The target is a ZZ-type domain-containing protein from Xanthomonadaceae.

Target sequence: MRHAQVPVFPCDICGTRCKAGAGVHGFQRIPGYDLIVCRNCFQTNHDGWAPMHEEAFENHLALKDIRLPARNAQGWYPREP

Starting minibinder, 91 residues: RREELRRVVDWVKRRLDWFRRQFEEIQRGDGDAAEDFLEFLQAFSRKLQQFAERNGLDDADSDDEDARRFFNFAKEFERLQKRIQDFIRRL

Predicted complex (target, then binder):
């Protein structure tokens, strides 16, 4: 069915509401993890998912039945597979 | 152990700098984004607090320099929240 407006959805990492468009409310897909994250989570974790986000990241991959990646040199899961 | 904490604290500092830059952009242009940005920052601050509680990082007087840095940066996030709230009130 067609929708009259663009849906709003929660960021898979922080839960904030994401909307279509540019700016702090935008979103990014990370297809290899089946993740949709807010722009701020995408930008602030460019060098890996910080330990405070590990639980959310691990839970999401488990829900999607996706294998956890190897940790990067910093000891964090890479932002992209 | 201490090397891991230092890396986390350095990451928190870099993110604080990024949030400050984002707020400057909001102040220059699209004030409509301020409320959603505040919501994001509040969610981030709650995660910092949870991490601090799990790891014993909520002591301003800790003997560990990196633990003190974490506490101070968490306070800077609280101050940023208040600045954004004040900006929203003036809109």
């Amino acid at each position: 069915m067609r929708h009259a407006q663009v849906p709003v959805f929660p960021c898979d990492i922080c839960g904030t509401r994401c909307k279509a468009g540019a700016g702090v409310h935008g979103f990014q897909r990370i297809p290899g993890y089946d993740l949709i994250v807010c722009r701020n989570c995408f930008q602030t974790n460019h060098d890996g998912w910080a330990p405070m986000h590990e639980e959310a990241f691990e839970n999401h991959l488990a829900l999607k039945d996706i294998r956890l990646p190897a940790r990067n040199a910093q000891g964090w899961y890479p932002r992209e597979p | 152990r201490r090397e891991e904490l230092r890396r986390v604290v350095d990451w928190v500092k870099r993110r604080l700098d990024w949030f400050r830059r984002q707020f400057e952009e909001i102040q220059r242009g699209d004030g409509d984004a301020a409320e959603d940005f505040l919501e994001f920052l509040q969610a981030f601050s709650r995660k910092l607090q949870q991490f601090a509680e799990r790891n014993g990082l909520d002591d301003a007087d800790s003997d560990d320099e990196d633990a003190r840095r974490f506490f101070n940066f968490a306070k800077e996030f609280e101050r940023l929240q208040k600045r954004i709230q004040d900006f929203i009130r003036r809109l």

Every gain, loss and tie described here is a computational estimate, as is every structure, and none has been measured.

Step 1 applies A33D/K47I to the starting design and outperforms it in silico. On binder helix 2, K47 only grazes target I13 and M52, whereas I47 rests against target H53. In the binder loop, A33 has a backbone hydrogen bond to target H25, and D33 keeps no stable contact. The pose shifts: binder R7 gains a salt bridge to target E54, and binder W11 loses its hydrogen bond to the target T44 backbone. A nonpolar side chain plausibly suits the surface around target M52 better than lysine, although the two substitutions are not separated. Both enter the baseline.

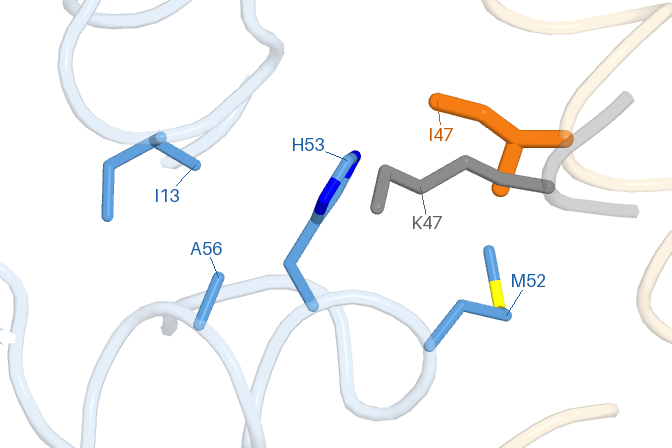
K47I beside target I13, M52 and H53, with the old side chain in gray, the new one in orange and target residues in blue. These views use one predicted model apiece and draw its polar contacts as dashes; the text counts only contacts that most of the models share.

Step 2, V8K/D36V, underperforms the baseline by a wide margin in silico. Before the change, binder V8 lies against target P51 and binder D36 has no consistent partner. The variant cannot be placed reliably on the target, so its contacts are unknown. A long, charged lysine may fit poorly against the proline ring, but the valine on helix 2 could also be responsible. Neither is kept.

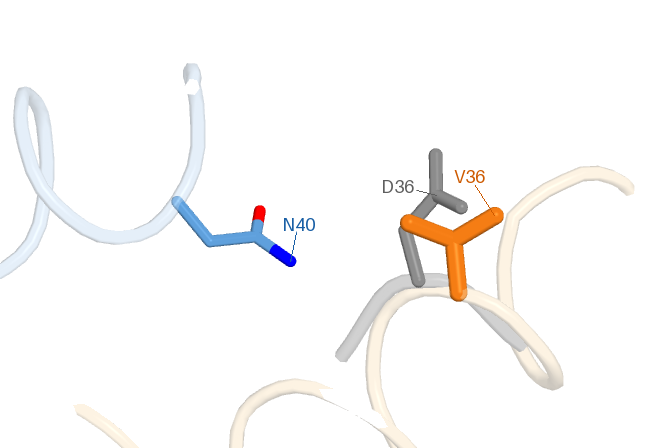
D36V near target N40, with the variant laid onto the earlier design's pose.

In step 3, R7Q heavily underperforms in silico and is dropped. R7, on binder helix 1, forms a salt bridge with target E54 and a hydrogen bond to the target G75 backbone, despite the nearby positive charge of target R71. With glutamine, no dependable pose emerges. Arginine's reach and charge appear to be worth more than relief from that repulsion.

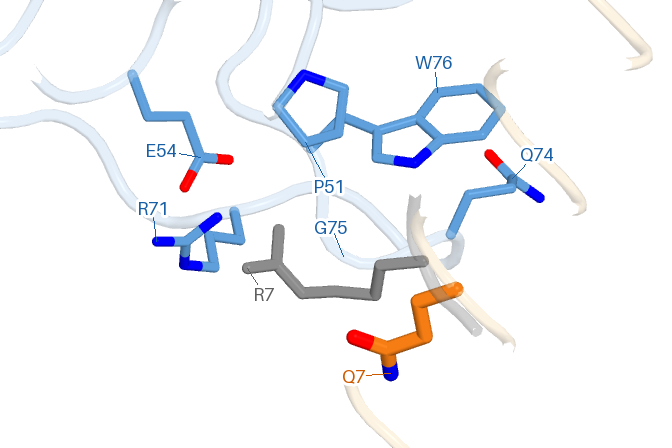
R7Q among target E54, R71, Q74 and G75, with the variant superimposed on the earlier design's pose.

Step 4 tests I47A/F51K, which roughly matches the baseline in silico. On binder helix 2, position 47 trades its contact with target H53 for one with target M52. Binder K51 leans on that methionine as F51 does, presumably through the hydrocarbon part of its side chain. New salt bridges join binder D32 to target R39 and binder R54 to target E55, and may offset the reduced nonpolar surface. The baseline stays as it is.

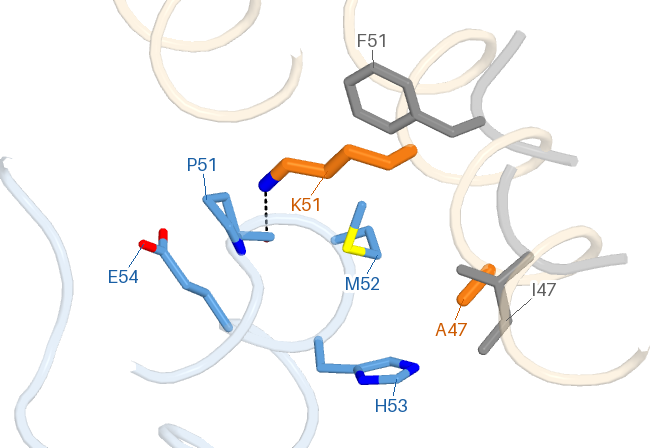
I47A/F51K beside target P51, M52, H53 and E54.

Step 5, W11Y, strongly outperforms the baseline in silico. W11 on binder helix 1 touches target N45, W49, A50, P51, M52 and W76, and hydrogen-bonds to the target G48 backbone. Y11 settles among target T44, N45, A50, M52 and H53, with hydrogen bonds to N45 and H53. The smaller ring, tipped with a hydroxyl, seems a closer match to this partly polar pocket. As the pose shifts, binder R14 gains a hydrogen bond to the target T44 backbone, and binder R7 exchanges its interactions with target E54, R71 and G75 for packing against target Q74 and W76. Y11 joins the baseline.

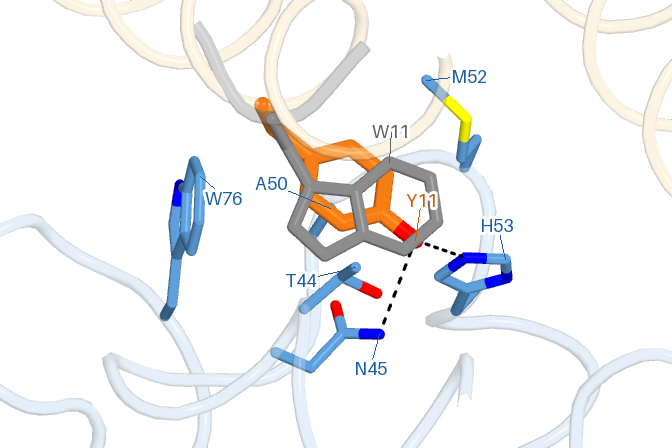
W11Y among target T44, N45, A50, M52 and H53, with the old binder laid onto the new pose.

With F37L/F44R, step 6 underperforms severely in silico, and the pair is discarded. Both sit on binder helix 2. Position 37 changes little, going from no lasting contact to a light brush with target V24. F44 covers target M52 and H53, while R44 turns toward target C14 and hydrogen-bonds to target T16 and N40. Binder D36 also loses a salt bridge to target R17. The new polar contacts apparently do not repay these losses.

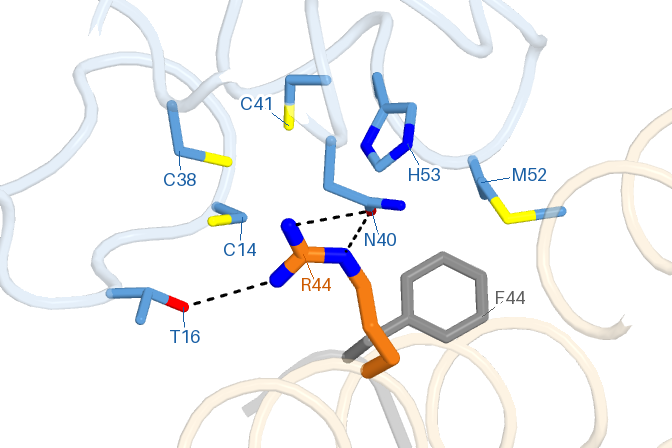
F44R with target C14, T16, N40, M52 and H53.

Step 7 combines V8A/Y11F and greatly underperforms in silico. Alanine shortens the binder side chain that meets target P51, and phenylalanine lacks the hydroxyl through which binder Y11 bonds to target N45 and H53. The variant's placement is too uncertain for contacts to be read, and either loss could contribute. The baseline retains V8 and Y11.

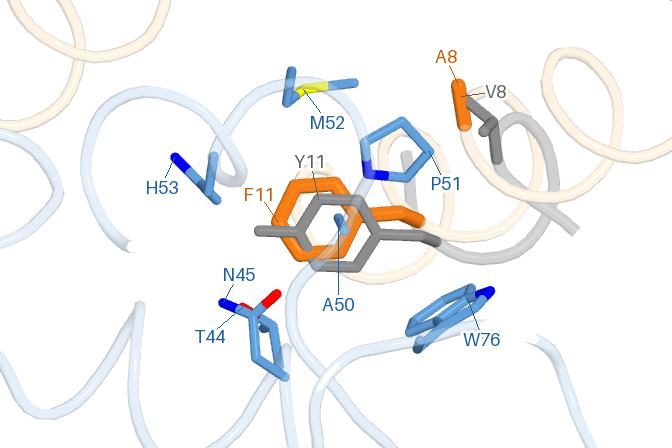
V8A/Y11F with target N45, A50, P51, M52 and H53.

In step 8, R15H/W18Q underperforms by a large margin in silico. On binder helix 1, R15 hydrogen-bonds to target N40 and T44 and also touches target C41, but H15 reaches only T44. Binder Q18 preserves the hydrogen bond of W18 to target Q43 and its contact with T44, while giving up N40. Binder F19 and Q22 pick up target N40 instead, yet the larger original side chains probably cover this target helix better. Both substitutions are set aside.

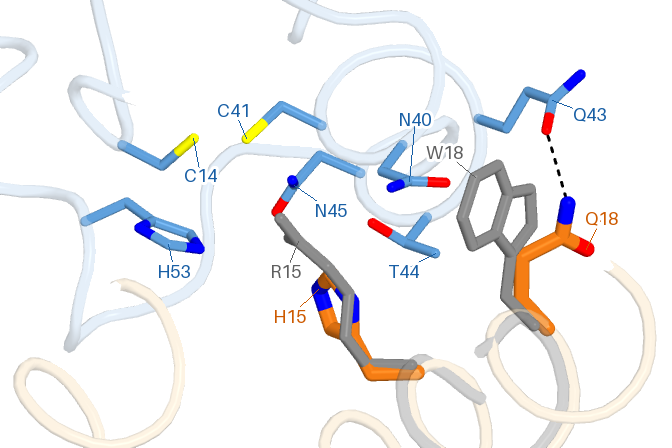
R15H/W18Q facing target N40, C41, Q43 and T44.

Step 9, E39Q/I47P, underperforms in silico and is not carried forward. Neutralizing binder E39 reduces its salt bridge with target R17 to a faint contact. Binder I47, which in the current pose spans target C14, M52 and H53, becomes a proline that scarcely reaches M52. Proline may also distort helix 2, which would fit the neighboring binder L48 losing its own contact with that methionine.

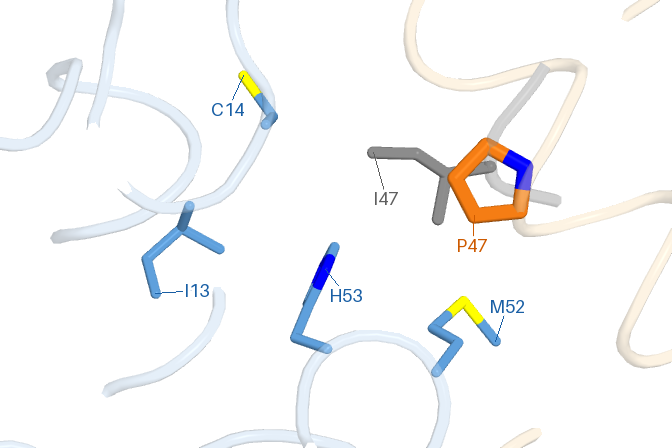
I47P next to target I13, C14, M52 and H53.

Step 10 makes F44R alone, and it sharply underperforms the baseline in silico. The binder arginine again abandons target M52 and H53, touching target C14 and hydrogen-bonding to target N40. Meanwhile binder R15 loses its hold on target N40 and C41. This substitution is therefore damaging without F37L, likely because it removes aromatic packing, and perhaps because the two arginines compete for one site. F44 stays.

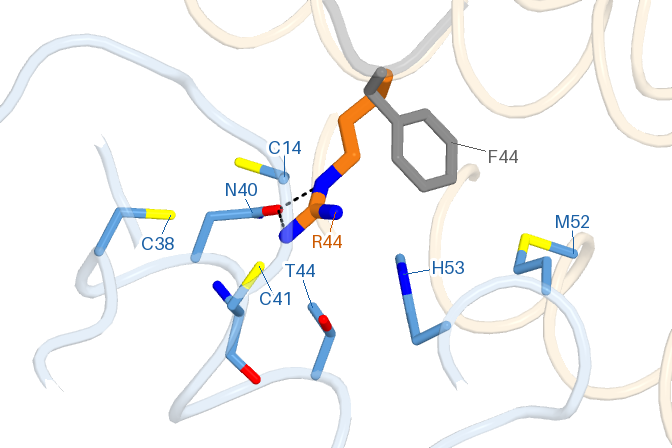
F44R among target C14, N40, C41, M52 and H53.

R15N, in step 11, underperforms in silico. The binder asparagine still hydrogen-bonds to target N40 and T44, but no longer packs against target N40 and C41, and binder F44 slips off target M52. Since the hydrogen-bond partners survive, the result suggests that the long arginine side chain also matters as a packing surface. The baseline keeps R15.

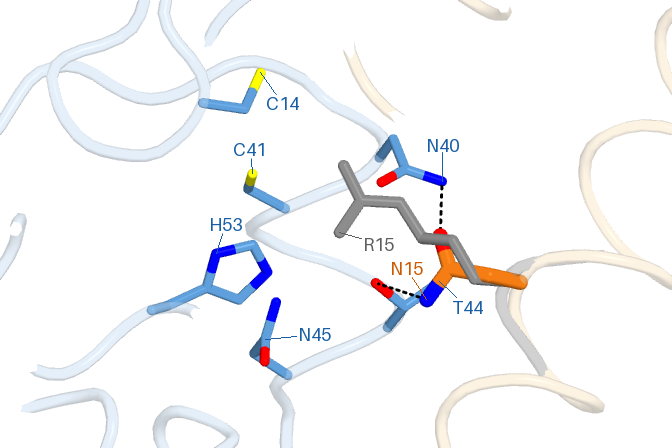
R15N opposite target N40, C41 and T44.

Step 12 introduces F44M, which underperforms heavily in silico and is rejected. Although methionine is hydrophobic, it makes no persistent contact where the binder phenylalanine meets target M52 and H53. Binder R15 also loses its hydrogen bond to target T44. Taken with F44R, this points to a need for the broad, rigid ring, which a flexible chain does not supply.

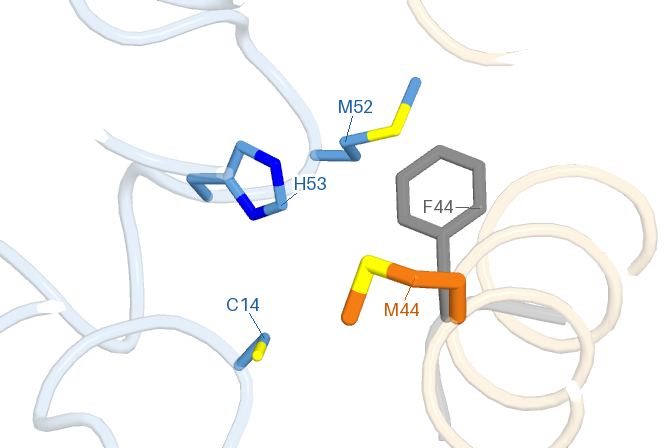
F44M near target C14, M52 and H53.

In step 13, W18P/I47L greatly underperforms the baseline in silico. Binder W18 lies across target N40 and T44 and hydrogen-bonds to target Q43, whereas P18 just skims T44 and may bend helix 1. Binder L47 retains target C14 but loses target M52 and H53. Both helices give up contacts, so the cost cannot be assigned to one substitution, and neither is adopted.

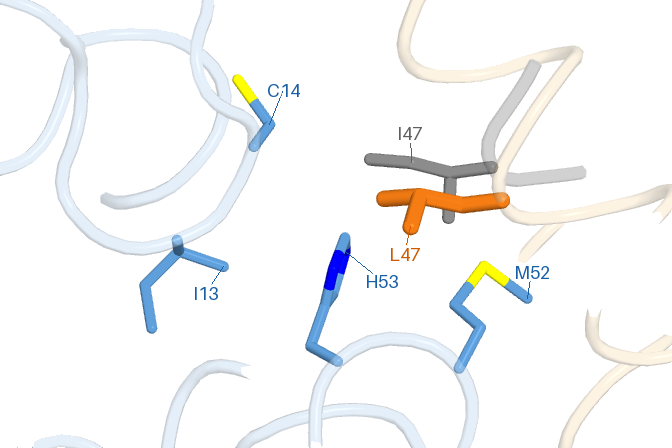
I47L alongside target I13, C14, M52 and H53.

Step 14 isolates Y11F, which underperforms by a wide margin in silico. The binder phenylalanine touches the same target residues as tyrosine, namely T44, N45, A50, M52 and H53, but the hydrogen bonds to N45 and H53 vanish. With the packing partners unchanged, this is good evidence that the hydroxyl matters to predicted binding, possibly because the ring otherwise covers polar groups without satisfying them. Y11 remains.

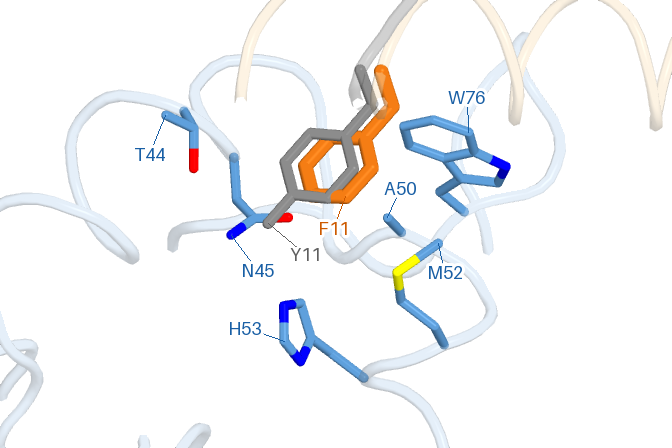
Y11F surrounded by target T44, N45, A50, M52 and H53.

L48I follows in step 15 and underperforms in silico, leaving the baseline unchanged. Both isomers on binder helix 2 contact target M52, and the variant even adds contacts from binder D32 to target G23 and V24 and from binder D36 to target H25. The contacts do not explain the decline. Isoleucine's branch next to the backbone may be less comfortable in this helix.

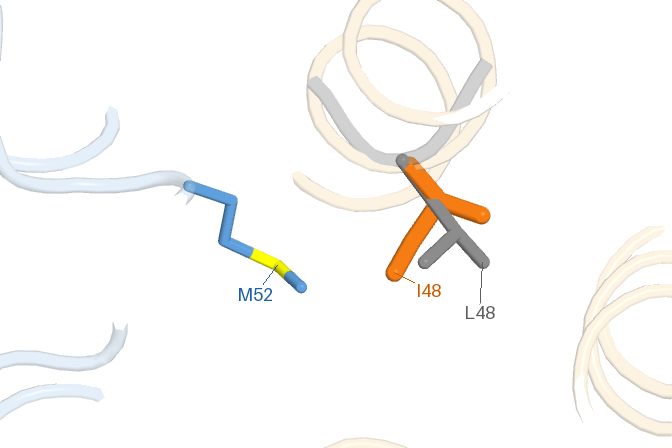
L48I beside target M52.

Step 16, Y11L, severely underperforms in silico and is discarded. Leucine offers neither the aromatic ring of binder Y11 nor its hydrogen bonds to target N45 and H53, and the variant finds no trustworthy pose. Hydrophobic character alone seems insufficient for this pocket.

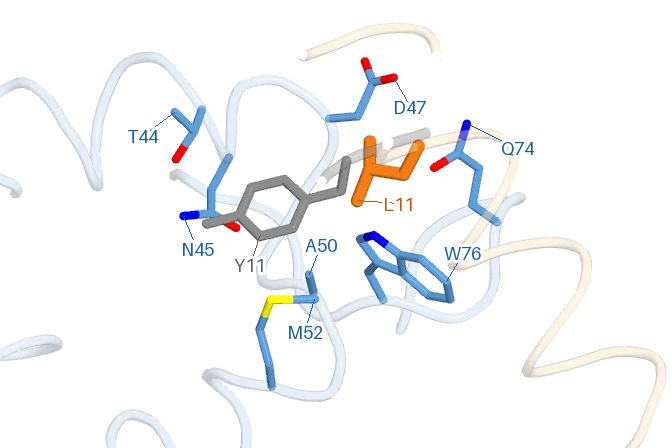
Y11L with target T44, N45, A50, M52 and W76.

In step 17, F40A/A74L outperforms the baseline by a large margin in silico. F40 on binder helix 2 touches target T16, C38 and N40, while A40 touches only T16. Next to it, binder E39 exchanges its salt bridge with target R17 for hydrogen bonds to target T16 and the R17 backbone. Removing the ring may let the helix sit more snugly against this target strand. L74, on binder helix 3, has no stable target contact, just like A74, but could help the binder's own packing. Their separate effects are unknown, and both enter the baseline.

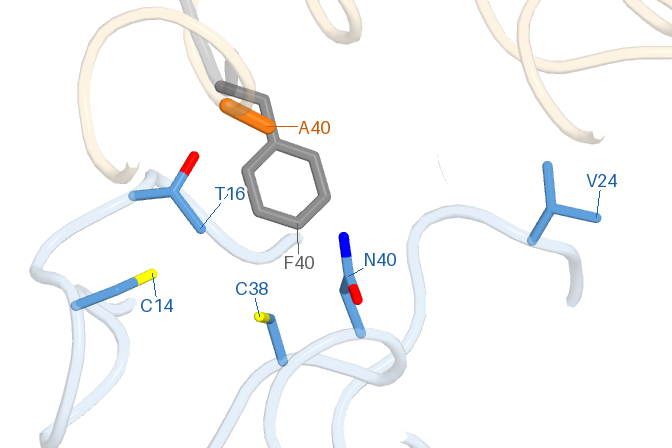
F40A facing target C14, T16, C38 and N40.

Step 18 tries Y11L/F51Y, which strongly underperforms in silico. Binder L11 contacts target A50, M52 and W76, but loses target T44, N45 and H53, hydrogen bonds included. Binder Y51 lies against target P51 and M52 just as F51 does. Given step 16, leucine is the likelier cause, though the tyrosine is not tested alone. Neither is retained.

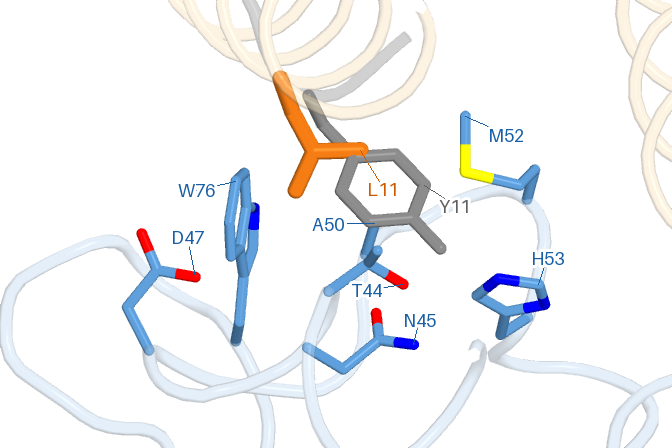
Y11L among target N45, A50, M52, H53 and W76.

With A40L/L48V, step 19 underperforms sharply in silico and is dropped. Binder L40 still meets target T16, but binder E39 loses its hydrogen bonds to that strand and returns to the salt bridge with target R17, the arrangement seen with F40. The shorter binder V48 hardly reaches target M52, which L48 contacts. Added bulk at position 40 and lost reach at position 48 could both contribute.

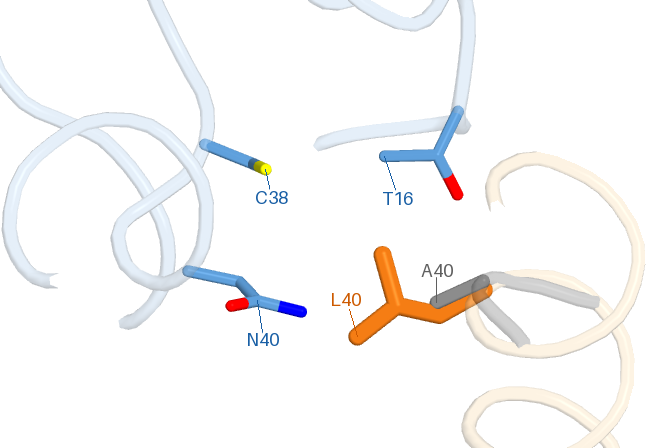
A40L near target T16, C38 and N40.

The best design overall is the one from step 17, which carries W11Y/A33D/F40A/K47I/A74L. It far outperforms the starting design in silico, and its interface is predicted with confidence.

Final sequence: RREELRRVVDYVKRRLDWFRRQFEEIQRGDGDDAEDFLEALQAFSRILQQFAERNGLDDADSDDEDARRFFNFLKEFERLQKRIQDFIRRL

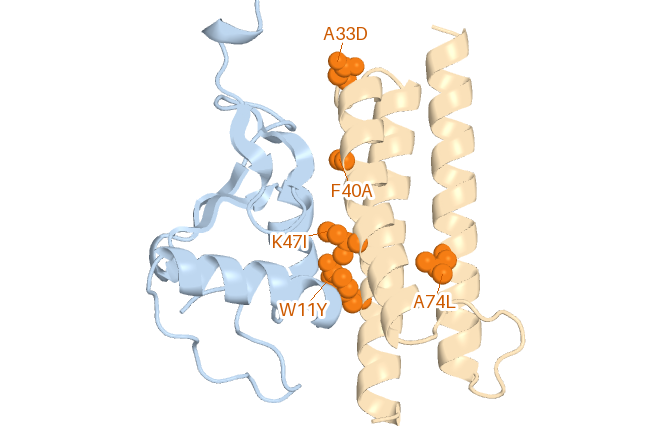
The whole final complex, with the target in pale blue, the binder in pale orange and side chains that differ from the start as orange spheres.

On binder helix 1, the predictions most clearly favor tyrosine at position 11, where the ring fills a pocket and the hydroxyl bonds to target N45 and H53. Tryptophan, phenylalanine and leucine all fare far worse. They also favor arginine at binder positions 7 and 15, the first lying against target Q74 and W76 and the second along target N40, C41 and T44. Binder V8 on target P51 and binder W18 on target N40 and T44 look worth keeping, although they are changed only in pairs.

On binder helix 2, the predictions favor a nonpolar cluster around target M52 and H53, with phenylalanine at 44, leucine at 48, and I47 and F51 alongside. Those last two seem less constrained, since I47A/F51K is about neutral. A small residue at binder position 40, favored together with L74, accompanies hydrogen bonding from binder E39 to the target strand at T16 and R17. Modelled salt bridges from binder R14, D36 and R54 to target D47, K19 and E55, respectively, add to the interface, though none is tested alone. The predictions argue against arginine or methionine at binder position 44, shorter side chains at 7 and 15, branching next to the backbone at 48 and, on the evidence of paired substitutions, proline in either contacting helix.